# A nanobody against the ferredoxin subunit of naphthalene 1,2-dioxygenase

The starting design was a 126-residue nanobody that sat across two phenylalanines of its target, the ferredoxin subunit of the naphthalene 1,2-dioxygenase system. All structures and outcomes here were computed, and none has been tested experimentally.

Target: MTVLNKKQSFIYETKAWRIVMSWIGVCDAEQVQEDFPFSGNVEGKEIGVYLIDGEYYALEDVCPHAYALLSQGFVEDGKVECPLHEAVFDVKTGQCLHGPGGRNLNRYPVRVFENQIQITFVEETVA

Starting nanobody: QVQLVESGGGLVQAGDSLRLSCAASGRSVSKITAAWFRQAPGKEREFVAAINRKDGNTYYADSVRGRFTISKDNAKNTVNLRMNSLKSEDTAIYYCAASAGWNSDLLRRPELYVYWGQGTQVTVSS

Structure prediction before any mutation:
């Protein structure tokens, strides 16, 4: 595991492929509360971080229908409602539960390390 | 969804007080960030006041600070704006607005607010 300032990487190898997982710092853990998700741009992606029943979840934050930040919508019962449309997504799974023509949200692995919320993007490299 | 209906506007004299009320339905006012904006003829819509759902802190435009007070009434599920020492330049259509957003740096921006009332006219004659 390679440790960088707010970025940590480790390598997971297979016979044909090398997978690099890089943990990227997003925010302090106390910045994420059950009624108050975190919203931010992480390496060019809009990311929302939610706290549901003591566990953290990270989802893409731009609503598939229009440029709106889902984390600025209402969060209730493990669901988030798009502030501009009636689209509703399950926070734990990213699944679109209600709304016109929508797709599911991308999810990102999340962890707490030294009181910091970190997410990872899966990267493939050919060795 | 949140639906907002303003009331309490009217014609008053300079120096008078007026109380605007915004009835909310669909959600408790305790769970929304609420704001008042206003728009005078020929001018852009401007921020008046907001109350943050996270901590209850209030924010005011400089032109109304010390004269206007925003508040919530949880029992009536309303957002209120008490306007004291009214001036002719306070003449405008007043709009109630709501959002789930709670970043204090963004509360003055109309783009934070996704739910809007239809407005109530306030006219202050000198």
């Amino acid at each position: 595991m390679t440790v960088l300032n707010k970025k940590q990487s480790f390598i997971y190898e297979t016979k044909a492929w090398r997978i690099v997982m890089s943990w990227i710092g997003v925010c302090d853990a106390e910045q994420v509360q059950e009624d108050f998700p975190f919203s931010g741009n992480v390496e060019g992606k809009e990311i929302g971080v939610y706290l549901i029943d003591g566990e953290y979840y990270a989802l893409e934050d731009v609503c598939p229908h229009a440029y709106a930040l889902l984390s600025q919508g209402f969060v209730e019962d493990g669901k988030v409602e798009c502030p501009l449309h009636e689209a509703v997504f399950d926070v734990k799974t990213g699944q679109c539960l209600h709304g016109p023509g929508g797709r599911n949200l991308n999810r990102y692995p999340v962890r707490v390390f030294e009181n910091q919320i970190q997410i990872t993007f899966v990267e493939e490299t050919v060795a | 969804q949140v639906q907002l209906v303003e009331s309490g506007g009217g014609l008053v004299q300079a120096g008078d007080s007026l109380r605007l009320s915004c009835a909310a339905s669909g959600r408790s006012v305790s769970k929304i960030t609420a704001a008042w904006f206003r728009q005078a003829p020929g001018k852009e819509r401007e921020f008046v006041a907001a109350i943050n759902r996270k901590d209850g802190n209030t924010y005011y435009a400089d032109s109304v600070r010390g004269r206007f007070t925003i508040s919530k009434d949880n029992a009536k599920n309303t957002v209120n704006l008490r306007m004291n020492s009214l001036k002719s330049e306070d003449t405008a259509i007043y709009y109630c607005a709501a959002s789930a957003g709670w970043n204090s740096d963004l509360l003055r921006r109309p783009e934070l607010y996704v739910y809007w009332g239809q407005g109530t006219q306030v006219t202050v004659s000198s």

Numbering is sequential along each chain, with no antibody scheme applied. The nanobody's V2, R27, I32, A100 and Y115 surrounded target F74, while its R53, K54 and W102 gathered around target F36. R27 also formed salt bridges with target E76 and E81. Each trial made one nanobody mutation in the running best.

## CDR3 near target F74 and P83

Y115I on the target: probable impairment. The tyrosine had rested against target F74, and with isoleucine the model could not place the nanobody reliably. The shorter side chain may have been a poor substitute for a ring.

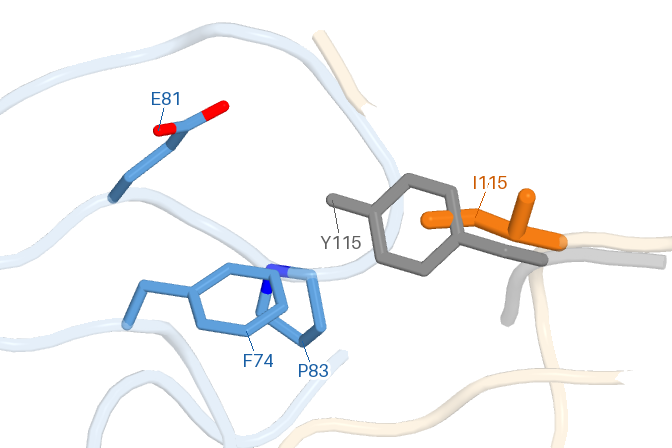
Y115I near target F74, E81 and P83, with the old side chain gray, the new one orange and target residues blue. These views use one predicted model apiece and draw its polar contacts as dashes; only those that persist from model to model count as bonds in the text.

One would expect the G101I variant to bind more tightly than the running best. Glycine had only grazed target Q72, whereas isoleucine lay against Q72 and P83, presumably filling empty space. Nanobody R53 traded its hydrogen bond to the target's D35 backbone for one to G73 and reached F74, while V2 left F74 and V114 left P83. G101I was carried forward.

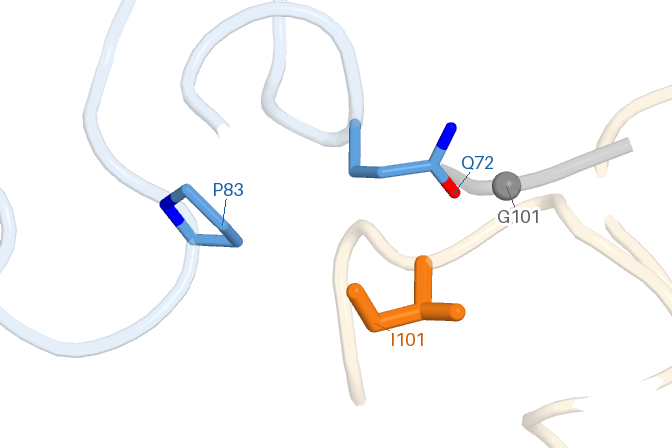
G101I beside target Q72 and P83.

## The basic residues of CDR1 and CDR2

The predicted call for R27W was that binding was sharply down. Arginine had both leaned on target F74 and paired with E76 and E81. Tryptophan gave no dependable pose, plausibly because it offered those glutamates no positive charge.

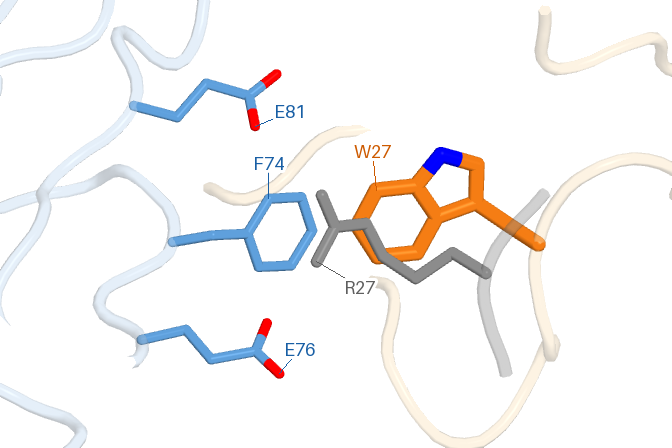
R27W beside target F74, E76 and E81.

Compared with the running best, the binder carrying K54L showed a large loss of predicted affinity. Lysine had lain against target F36, and with leucine the pose became uncertain. Leucine may have lacked the reach or the charge, but that contact alone did not explain so large a drop.

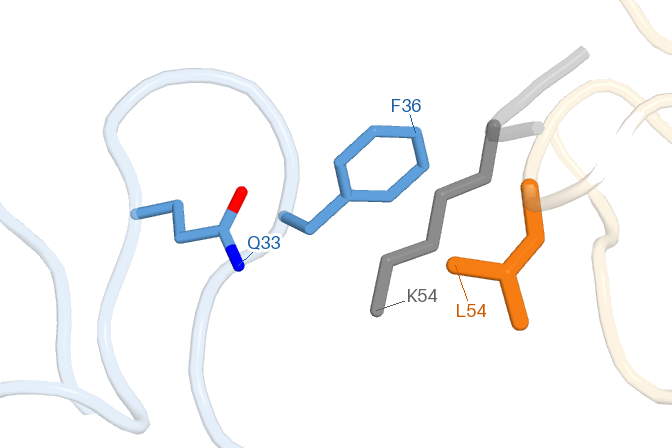
K54L near target Q33 and F36.

## CDR3 from target F36 to E86

Per the model, V114L probably boosted affinity. Valine by then touched target L84, and leucine kept that contact while extending to E86. The extra carbon likely covered more surface, and V114L joined the running best.

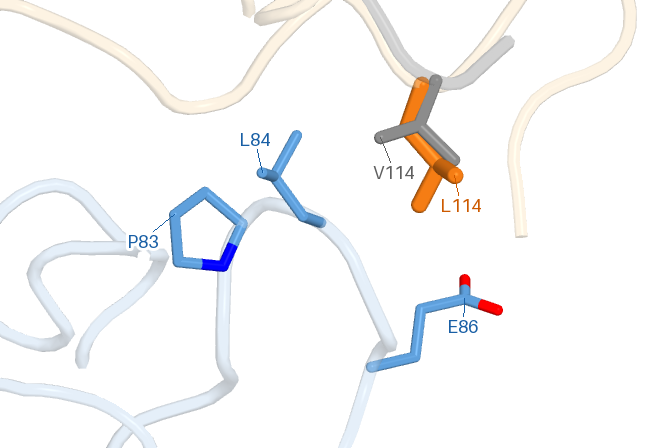
V114L near target P83, L84 and E86.

W102R on the target: probable impairment. Tryptophan had contacted target F36, P37 and Q72, with hydrogen bonds to the S71 backbone and, through its own backbone, to Q72. Arginine kept F36 and hydrogen-bonded to S71 and Q72, but lost the packing with P37 and Q72. New polar contacts elsewhere, including a salt bridge from nanobody K31 to target D35, apparently did not compensate.

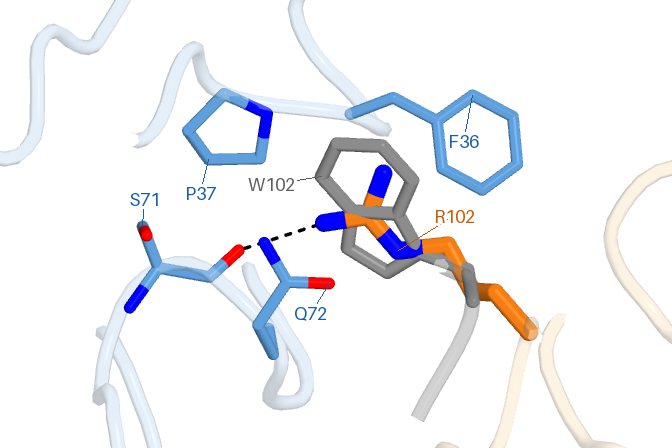
W102R among target F36, P37, S71 and Q72.

One would expect the L112I variant to bind more tightly than the running best. Isoleucine only skimmed target L84, which leucine had pressed against. The K31 salt bridge to target D35 appeared, while nanobody I101 left Q72 and W102 left P37. These contacts did not clearly explain the gain, but L112I was kept alongside G101I/V114L.

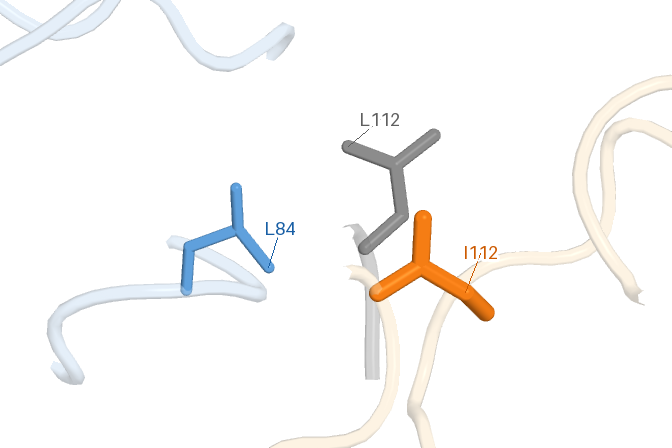
L112I beside target L84.

For W102M, the model's call was that binding was far down. Methionine retained target F36 but none of tryptophan's contacts with S71 or Q72, and nanobody R53 and K54 both came off F36. A flexible chain probably could not support this cluster as the broad indole had.

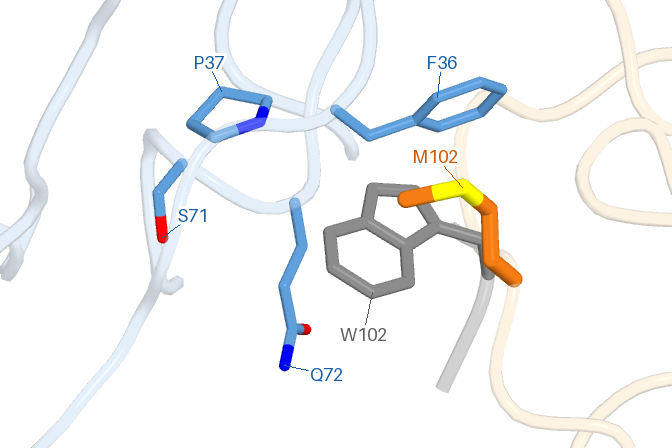
W102M among target F36, P37, S71 and Q72.

## Around target Q72 to F74

The binder carrying I101L showed a loss of predicted affinity against the running best. Leucine kept target P83 and added Q72, yet the backbones of nanobody W102 and N103 lost their hydrogen bonds to Q72, and R53 left F74. Moving the side chain's branch point may have displaced the loop.

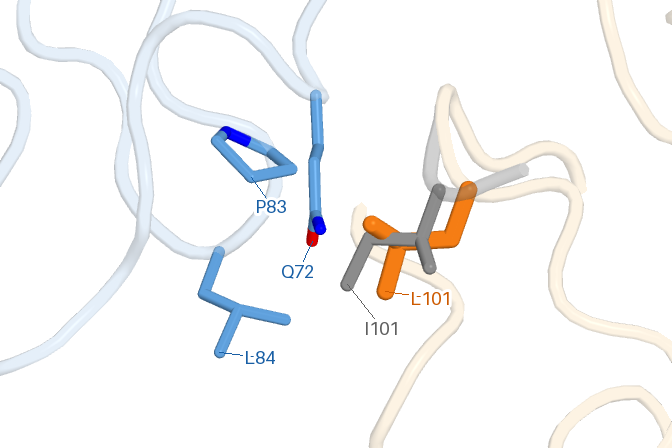
I101L near target Q72, P83 and L84.

Per the model, I32M probably lowered affinity. Both side chains touched target F74, but the neighbouring K31 lost its salt bridge to target D35. The stiffer isoleucine may have held CDR1 in position better.

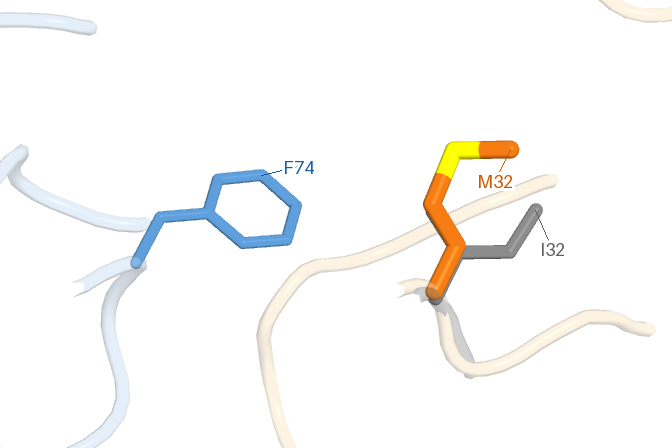
I32M beside target F74.

R53H on the target: probable severe impairment. Arginine had spanned target F36 and F74 and hydrogen-bonded to the backbones of Q72 and G73. Histidine kept only F36, and nanobody W102 and N103 lost their bonds to Q72 as well. It was probably too short to bridge the site.

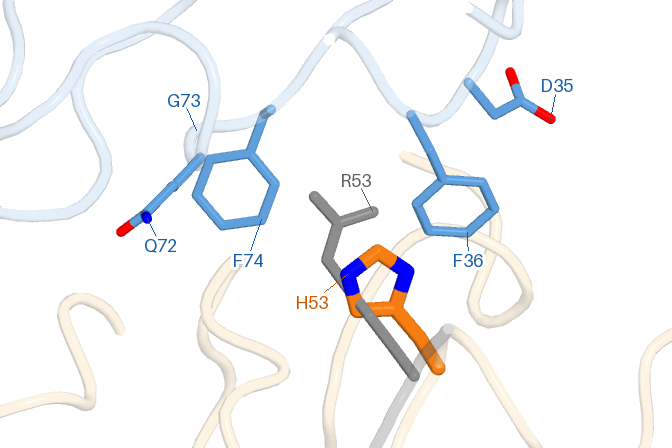
R53H near target D35, F36, Q72, G73 and F74.

## The edge at target L84 and E86

One would expect the L114P variant to bind more weakly than the running best. Proline gave up leucine's contacts with target L84 and E86 and merely brushed P83. The adjacent Y115 also lost its hydrogen bond and packing with E86, suggesting that proline had altered the local backbone.

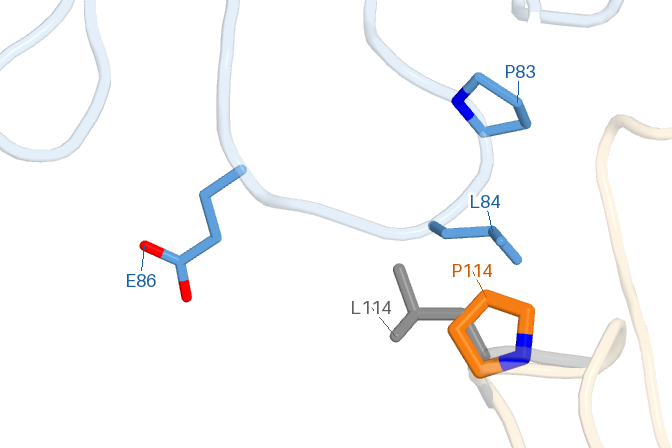
L114P near target P83, L84 and E86.

## CDR3 against target S71 and Q72

The computed call for W102H was that binding was down. The smaller ring still met target F36 but lost S71 and Q72, and nanobody N103 also let go of Q72. Further along the loop, L114 and Y115 lost contacts with target E86, so the disturbance seemed to spread.

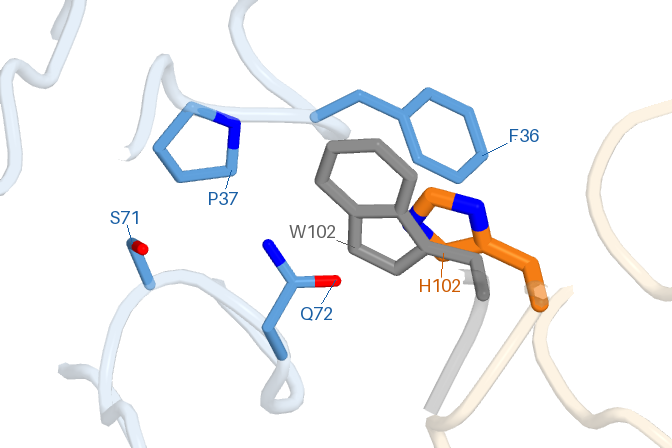
W102H among target F36, P37, S71 and Q72.

Retried with L112I now present, W102R showed a large loss of predicted affinity against the running best. Arginine touched target F36 and hydrogen-bonded to the P37 and S71 backbones, but neither it nor nanobody N103 held Q72. Again, polar contacts seemed unable to replace the indole's shape.

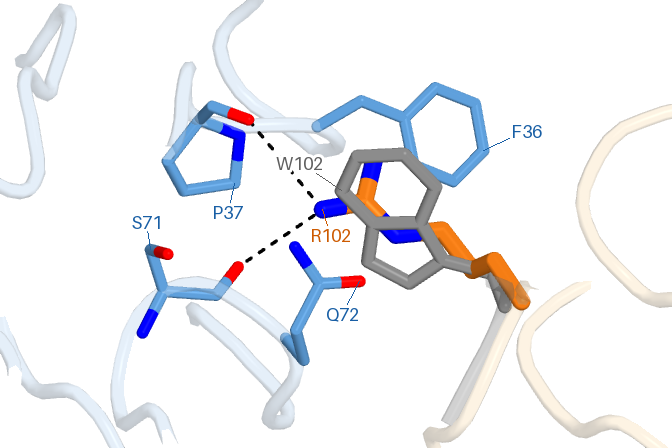
W102R, in the L112I background, among target F36, P37, S71 and Q72.

Per the model, I101H probably lowered affinity greatly. Histidine kept target P83 and added packing and a hydrogen bond with Q72. As with leucine, however, nanobody W102 lost its backbone bond to Q72 and R53 left F74; A100 also left P83. The ring may have gained its contacts at its neighbours' expense.

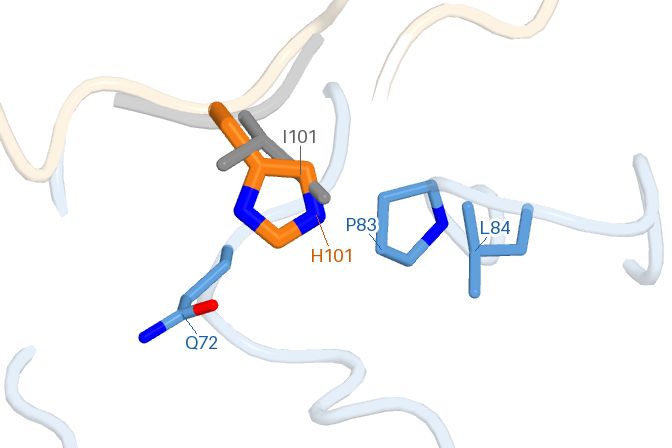
I101H near target Q72, P83 and L84.

W102Y on the target: probable severe impairment. Of tryptophan's partners, tyrosine kept only target F36. Nanobody N103 lost Q72 and Y115 lost E86, although L114 picked up target H85. An aromatic ring alone was apparently not enough.

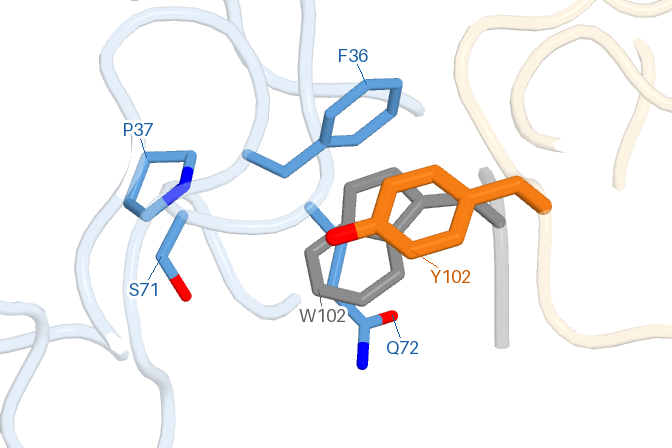
W102Y among target F36, P37, S71 and Q72.

## What the target wants from a binder

The best design was G101I/L112I/V114L. Its predicted binding was far better than that of the start, with moderate confidence in the modelled interface.

Final nanobody: QVQLVESGGGLVQAGDSLRLSCAASGRSVSKITAAWFRQAPGKEREFVAAINRKDGNTYYADSVRGRFTISKDNAKNTVNLRMNSLKSEDTAIYYCAASAIWNSDLLRRPEIYLYWGQGTQVTVSS

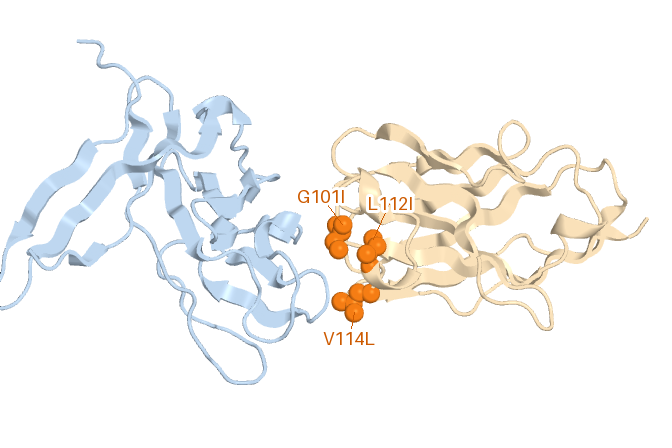
The final complex, with the target pale blue, the nanobody pale orange and the side chains changed from the start as orange spheres.

The predictions favored a binder that covered target F36 and F74 while hydrogen-bonding along S71 to G73. On the nanobody, that meant tryptophan at 102, with its backbone and that of N103 bonded to target Q72, and arginine at 53 to bridge the two phenylalanines. They also favored arginine at 27 for target E76 and E81, lysine at 54 against F36, and tyrosine at 115, which ended up hydrogen-bonded to E81 and E86.

Among the nonpolar positions, the preferences were isoleucine at 32 against target F74, isoleucine at 101 against P83, leucine at 114 against L84 and E86, and, for less clear reasons, isoleucine at 112. The predictions argued against swapping the basic residues for hydrophobic or shorter ones, putting proline at 114, or replacing W102 with any of the residues tried. Extra contacts at one position were no guide to predicted affinity when they came with the loss of CDR3's backbone bonds to target Q72.